Side-chain swaps in a minibinder against a Streptomyces I36 family protein

The target was a peptidase inhibitor family I36 protein from an unclassified Streptomyces, possibly a single domain of it.

Target sequence: MRAGVGVAALLMTAATGVASAPSASAAVADCPRGYVCVWNNDVAWGEPTWKSTGNLYDLHSEHGMYIVNNGVPYPGADHIRFSVTAPGGNFQGCLHYPNDPNTDNFVGPVTLHSAVWGGEC

Starting binder sequence: MSKLESYSREELVELLRAIADAAELRGSAESFLARISSEGFSEAEEAELIRRKIRNMLRQGRVRASMSDEVYEEFRRLAQ

A model of the two together, with the target as the first chain:
């Protein structure tokens, strides 16, 4: 079978593909390595709403939040301590790296006051 | 694998709604379902996102505190 036929079909498919389709991988939450990431929803998919290789401060979402520590190993500065106000009150947490749990989430209106790199939880 | 992986989309929606009703978060659950349906995801992708929603809700202390231990543990068992 010649590559020319495949190329022509691919070009037609590429135009259609650009228009048509998330795949199962499009539902994947994309926190780059070395980052703390936050989505403005309590379920994450695609690109984070906010991300940093450093700390994060004063973020707000009416639709919840999802927080991910995808940092690198760095003893003393590879865990994320965070503080939020969410329905039910004020909460503090610590996201482990490389161990679980490295994620957390909150439903409803959420203010993330801080998410700060630090040592072991 | 987990029981959530064996449920149909309709069963996942039913479970999500039951948890949300018990936690008085039905509005949030319906808003989430509407949002993902507008994204153009496949049925398999929507099911995956609903599974994540269920797991995320059951991890929250607020949801845990909103229902009796017996009701909460039943939802945990259904979502194992």
């Amino acid at each position: 079978m010649r590559a020319g036929v495949g190329v022509a079909a691919l070009l037609m498919t590429a135009a259609t593909g650009v228009a048509s389709a998330p795949s199962a991988s499009a539902a994947v939450a994309d926190c780059p390595r070395g980052y703390v990431c936050v989505w403005n929803n309590d379920v994450a998919w695609g690109e984070p709403t906010w991300k940093s290789t450093g700390n994060l401060y004063d973020l707000h979402s009416e639709h919840g939040m999802y927080i991910v520590n995808n940092g690198v190993p760095y003893p003393g500065a590879d865990h994320i301590r965070f503080s939020v106000t969410a329905p039910g009150g004020n909460f503090q947490g610590c996201l482990h790296y490389p161990n679980d749990p490295n994620t957390d989430n909150f439903v409803g209106p959420v203010t993330l006051h801080s998410a700060v790199w630090g040592g072991e939880c | 694998m987990s029981k959530l992986e064996s449920y149909s989309r309709e069963e996942l929606v039913e479970l999500l709604r039951a948890i949300a009703d018990a936690a008085e978060l039905r509005g949030s659950a319906e808003s989430f379902l509407a949002r993902i349906s507008s994204e153009g995801f496949s049925e398999a992708e929507e099911a995956e996102l609903i599974r994540r929603k269920i797991r995320n809700m059951l991890r929250q202390g607020r949801v845990r505190a909103s229902m009796s231990d017996e009701v909460y543990e039943e939802f945990r068992r259904l979502a194992q």

All structures and binding outcomes described here were computed, and none was measured.

Variant 1. The first swap put serine in place of Asn56, in the binder's third helix. The asparagine had hydrogen-bonded to the backbone of the target's Asp42 and rested against its Tyr66 and Asn105. Honestly, the Ser56 mutant looked like a large improvement in predicted binding, and it became the best design so far. Serine hydrogen-bonded to both Asp42 and Asn105, and the binder shifted. Its Ser28 and Ser31 reached the target's His63, while some contacts with the target's Ala24, Ala27 and Ala44 were lost. The shorter polar side chain probably let the helix settle into a better position.

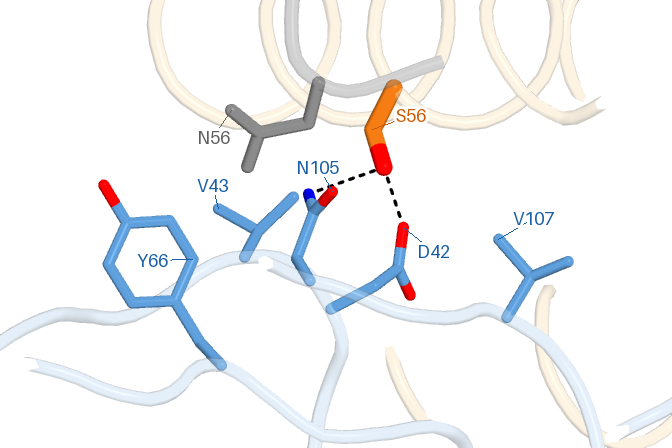
Serine (orange) in place of Asn56 (gray), with the target's residues in blue, including Asp42, Tyr66 and Asn105. These views use one predicted model apiece and draw its polar contacts as dashes; only those that persist from model to model count as bonds in the text.

Variant 2. With Ser56 kept, serine went in place of Phe32, a residue in the binder's second helix that lay against the target's Val43 and Trp45. The predicted interaction with the target suffered badly, and the swap was dropped. No reliable bound arrangement emerged. A small hydroxyl group probably could not cover the hydrophobic patch that the aromatic ring had occupied.

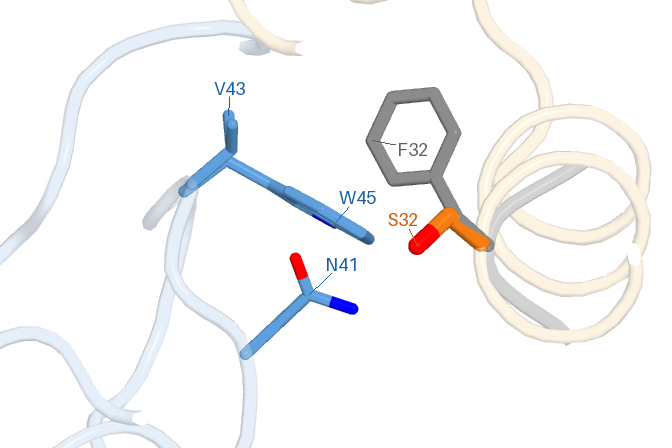
Serine in place of Phe32, overlaid on the earlier pose, with the target's Asn41, Val43 and Trp45.

Variant 3. Arginine was tried in place of Leu78, which sat in the binder's last helix and had no consistent contact with the target. The computed effect on binding, judged against the best design so far, was a reduction, so leucine stayed. Arginine made no lasting contact either, leaving the interface with no explanation to offer. A charge here may have disturbed the binder's own packing.

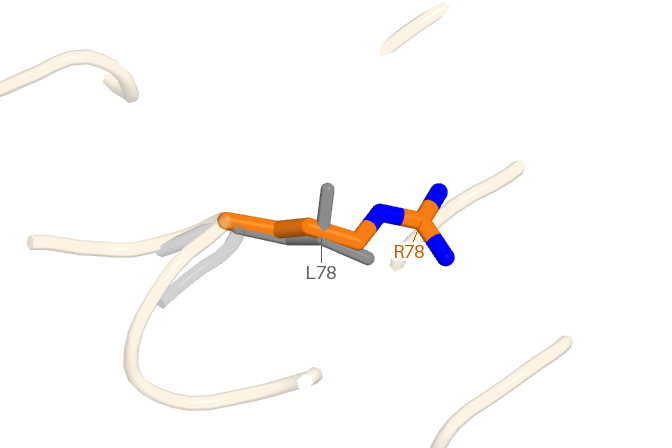
Arginine in place of Leu78, with no target residue near enough to draw.

Variant 4. Glycine went in place of Gln60, a binder loop residue that hydrogen-bonded to the target's Asn105 and touched its Phe106 and Val107. The Gly60 mutant looked like a wash in the predictions and was not kept. Glycine lost those contacts, but the binder's Arg59 picked up Asn105 and its Arg62 met Phe106. Contacts with the target's Ala26 and Ala27 also lapsed. The two arginines may have made up for the losses.

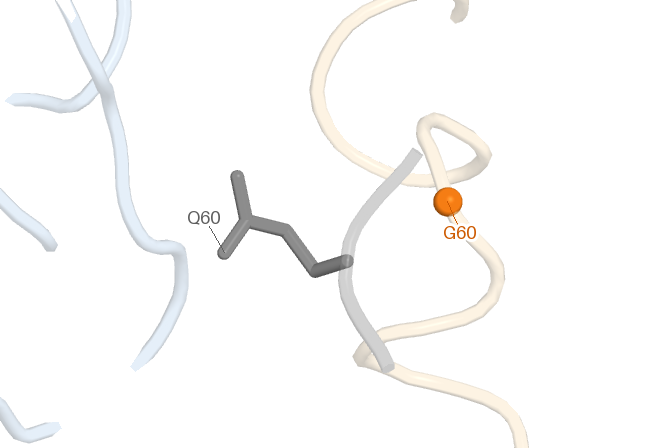
Glycine in place of Gln60, with the old binder overlaid on the new pose and no target residue in range.

Variant 5. Next came serine in place of Phe41, which sat in the loop between the binder's second and third helices and pressed against the target's Ala26 and Trp45. The modelled interaction suffered greatly, and phenylalanine was retained. The variant could not be placed on the target with confidence. As at position 32, removing a ring beside Trp45 probably took away important nonpolar packing.

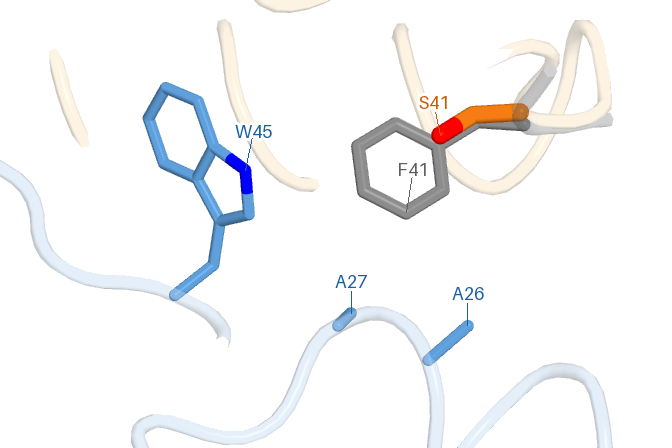
Serine in place of Phe41, overlaid on the earlier pose, with the target's Ala26, Ala27 and Trp45.

Variant 6. Valine was put in place of the binder's Ser56, whose hydrogen bonds reached the target's Asp42 and Asn105. The effect on predicted binding was a steep reduction, and Ser56 stayed. No dependable pose was found. Valine has no hydroxyl, and its branched shape is less comfortable in a helix. Together with the asparagine result, this suggested a site suited to a side chain that is both small and polar.

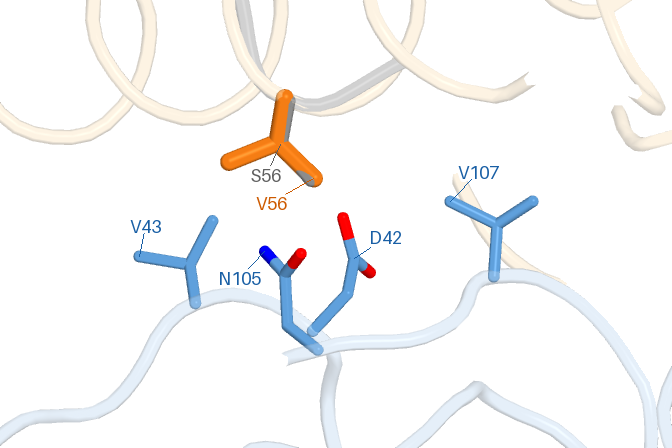
Valine in place of Ser56, overlaid on the earlier pose, with the target's Asp42, Val43, Asn105 and Val107.

Variant 7. Phenylalanine went in place of Leu49, which leaned on the target's Trp45 from the binder's third helix. Honestly, the Phe49 mutant looked like a long step backward in computed binding, and it was set aside. The ring still touched Trp45, but the binder moved. Its Phe41 left the target's Ala26 and its Arg52 lost a hydrogen bond to the Ala27 backbone, although its Arg59 gained one to Asn105. The larger side chain probably pushed its neighbors out of position.

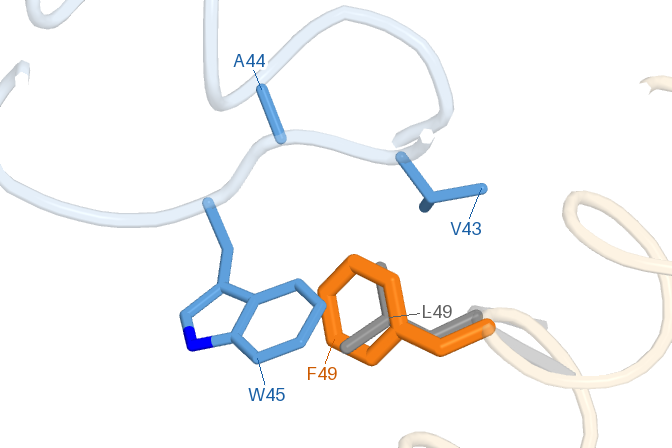
Phenylalanine in place of Leu49, with the target's Val43, Ala44 and Trp45.

Variant 8. Methionine was tried in place of Glu39, a residue in the binder's second helix that only grazed the target's Trp45. The interaction was predicted to suffer severely, so glutamate remained. The variant had no convincing bound pose, which so light a contact did not readily explain. One possibility was that the carboxylate served as an acceptor for the indole NH of Trp45, a role methionine fills poorly.

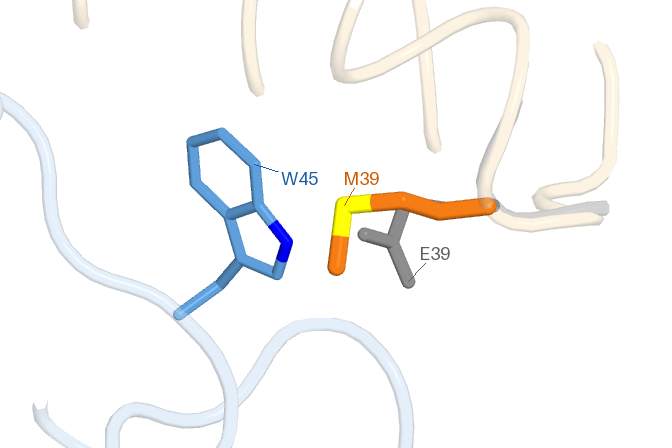
Methionine in place of Glu39, overlaid on the earlier pose, with the target's Trp45.

Variant 9. Histidine went in place of Glu45, in the binder's third helix, where it had brushed the target's Ser23, Ala24, Ala26 and Ala27. Judged against the best design so far, the computed effect on binding was a large reduction, and the swap was discarded. Histidine held no stable contact. The binder also lost Ser28's packing against the target's His63, Phe41's contact with Ala26 and Arg52's bond to Ala27. A rigid ring may have fitted poorly against this stretch of small residues.

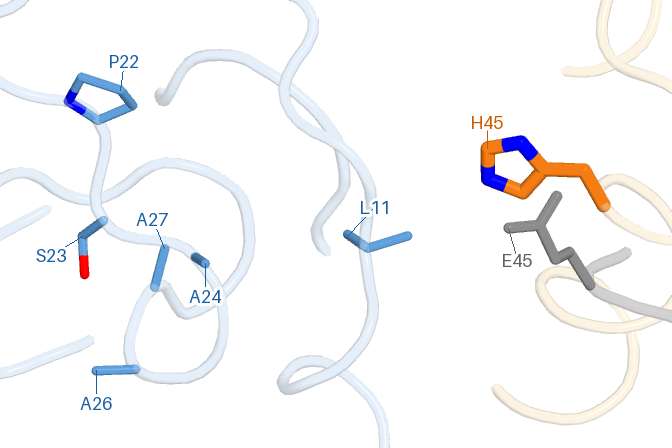
Histidine in place of Glu45, with target residues including Ser23, Ala24, Ala26 and Ala27.

Variant 10. Arginine was put in place of Lys53, in the binder's third helix. The lysine formed a salt bridge with the target's Asp42, hydrogen-bonded to Asn41 and lay against Asp42 and Val43. The Arg53 mutant looked like a major step backward in the predictions, and lysine was kept. No trustworthy pose came out. Since the positive charge was preserved, shape was the likelier cause: a broad guanidinium group may not have fitted where lysine's compact tip did.

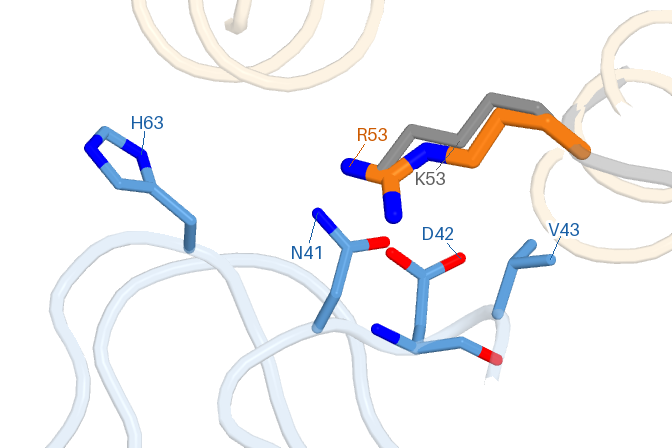
Arginine in place of Lys53, overlaid on the earlier pose, with the target's Asn41, Asp42, Val43 and His63.

Variant 11. Serine went in place of the binder's Glu45, the residue that skimmed the target's Ser23, Ala24, Ala26 and Ala27. The predicted interaction was essentially unaffected, and the design kept its glutamate. Serine still touched Ala24 and Ala27 lightly. The negative charge therefore seemed dispensable, and histidine's cost more likely came from its ring than from the loss of glutamate.

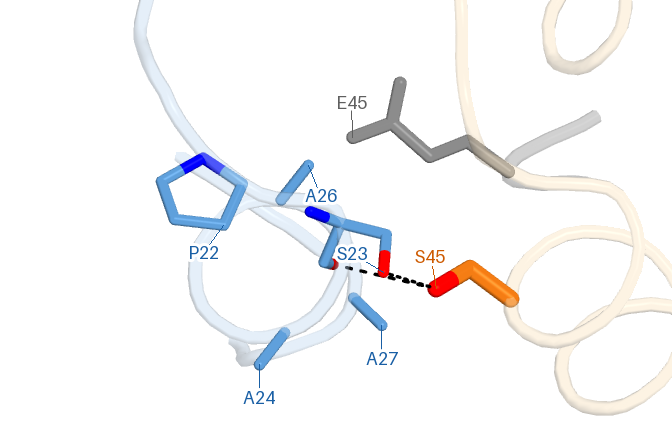
Serine in place of Glu45, with the target's Pro22, Ser23, Ala24, Ala26 and Ala27.

Variant 12. Glutamate was tried in place of the binder's Gln60, the loop residue that met the target's Asn105, Phe106 and Val107. The effect on modelled binding was an improvement, and this became the best design so far. Glu60 itself had no persistent target contact. Instead, the binder's Arg59 and Arg62 formed salt bridges with the target's Asp104, and Arg59 hydrogen-bonded to Asn105. Meanwhile the binder's Leu25 left Val107 and Arg62 left Pro87. The gain was probably indirect, coming from salt bridges that had not appeared with glycine.

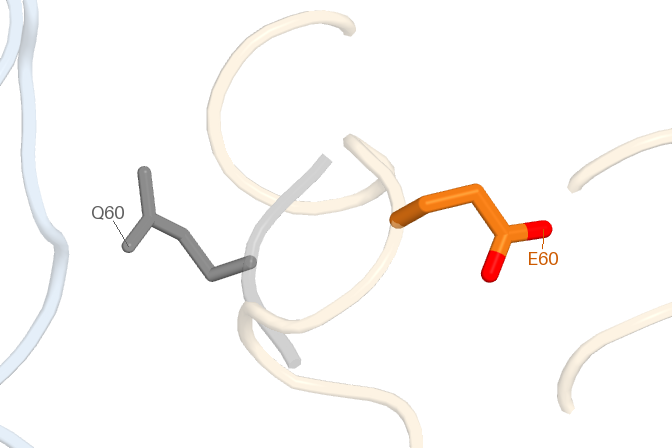
Glutamate in place of Gln60, with the old binder overlaid on the new pose and no target residue in range.

Variant 13. With Ser56 and Glu60 carried forward, histidine went in place of Leu25, a residue in the binder's second helix at the fringe of the target's Gly108 and Pro109. Honestly, the His25 mutant looked like a big step backward in predicted binding, and it was dropped. It found no confident position on the target. Leucine's faint contacts did not account for that, though it may have helped hold the binder's helices together.

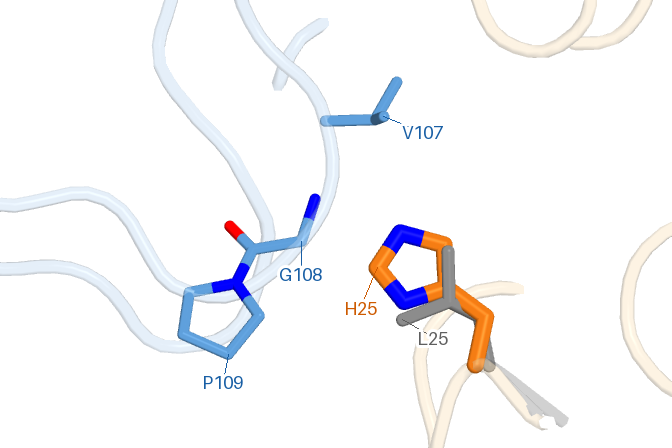
Histidine in place of Leu25, overlaid on the earlier pose, with the target's Val107, Gly108 and Pro109.

Variant 14. Leucine was put in place of Arg35, which reached from the binder's second helix to hydrogen-bond with the target's Asn40 and lie against Trp45. The computed interaction suffered heavily, so arginine stayed. Leucine still touched Trp45 but could not bond to Asn40. The binder also lost Glu39's hydrogen bond to Trp45 and Ser28's packing against His63. Nonpolar contact alone was apparently not enough, and arginine may also have held Glu39 in position one helical turn away.

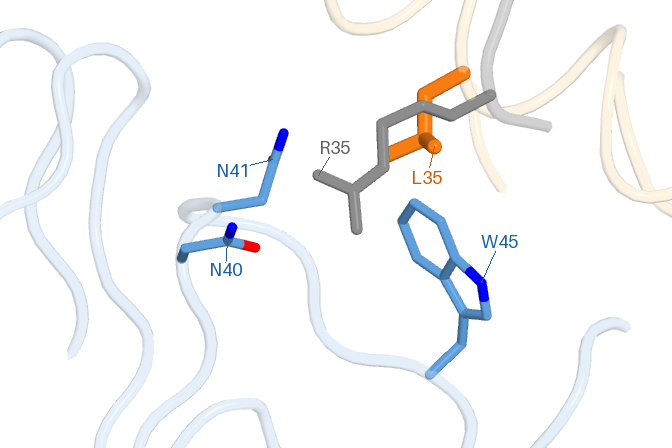
Leucine in place of Arg35, with the target's Asn40, Asn41 and Trp45.

Variant 15. Tryptophan went in place of Arg62, in the binder's fourth helix. The arginine formed a salt bridge with the target's Asp104, hydrogen-bonded to the Asn105 backbone and touched Phe106. The predicted effect on binding was an improvement, making this the best design so far. Tryptophan lay against the target's Pro87, Gly88 and Val107 and hydrogen-bonded to the Val107 backbone. The binder's Glu60 now touched Val107 and bonded to its backbone too, while Arg59 let go of Asp104 and Asn105. Covering a nonpolar patch with a broad ring probably outweighed the lost salt bridges.

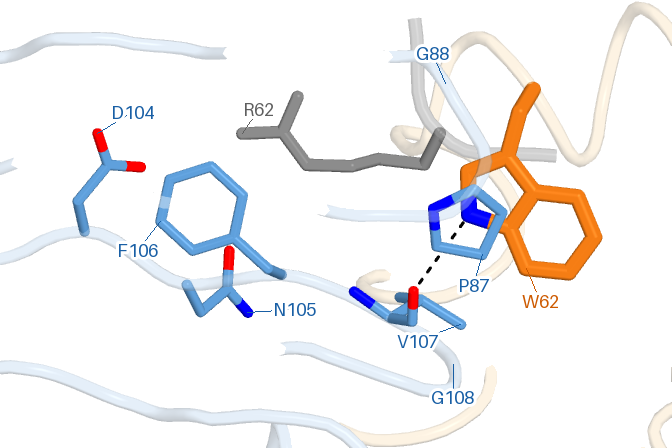
Tryptophan in place of Arg62, with target residues including Pro87, Gly88, Asp104 and Val107.

Variant 16. In the design carrying Trp62, alanine was tried in place of the binder's Glu60, which rested on the target's Val107 and hydrogen-bonded to its backbone. The Ala60 mutant looked like a wash for computed binding, and glutamate was retained. Alanine kept the contact with Val107 without the hydrogen bond, and the binder's Trp62 slipped off Gly88. With tryptophan present, the glutamate side chain seemed to contribute little.

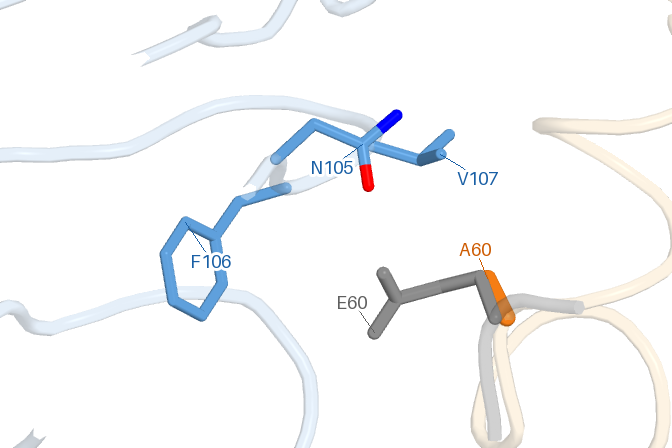
Alanine in place of Glu60, with the target's Asn105, Phe106 and Val107.

The best design overall was variant 15, with serine in place of Asn56, glutamate in place of Gln60 and tryptophan in place of Arg62. It was predicted to bind far better than the starting design, through a confidently modelled interface.

Final binder sequence: MSKLESYSREELVELLRAIADAAELRGSAESFLARISSEGFSEAEEAELIRRKIRSMLREGWVRASMSDEVYEEFRRLAQ

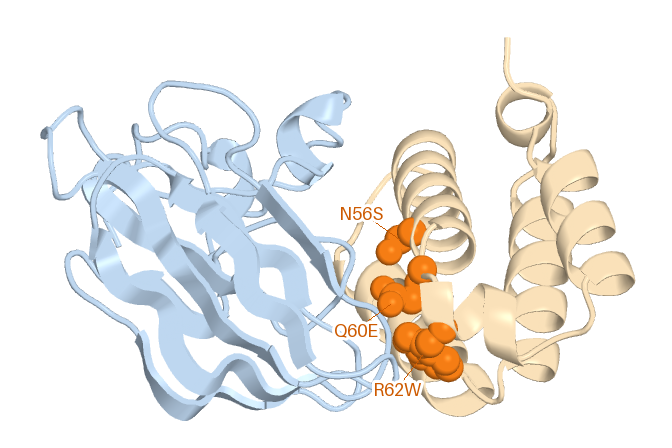
The whole final complex, with the target in pale blue, the binder in pale orange and the side chains that differ from the start as orange spheres.

Against this target, the predictions favored a closely fitted nonpolar cluster around its Val43 and Trp45. The binder supplied this with aromatic rings at positions 32 and 41, along with Ile36 and a medium-sized leucine at 49. Polar side chains bordered the cluster, with Arg35 reaching the target's Asn40 and Glu39 bonding to Trp45.

At the target's Asp42, the predictions favored lysine at binder position 53 and a small hydroxyl at 56 that could also reach Asn105. The target's Pro87, Gly88 and Val107 formed a further patch that suited tryptophan at binder position 62. Position 60 was more forgiving: glutamate helped alongside Arg62, but alanine did about as well once Trp62 was present. Position 45 accepted glutamate or serine.

The predictions argued against trading either phenylalanine for serine, adding bulk at 45, 49 or 53, and putting nonpolar side chains at 35, 39 or 56. They also favored keeping the binder's Leu25 and Leu78, where polar replacements were costly even though those leucines had little or no contact with the target.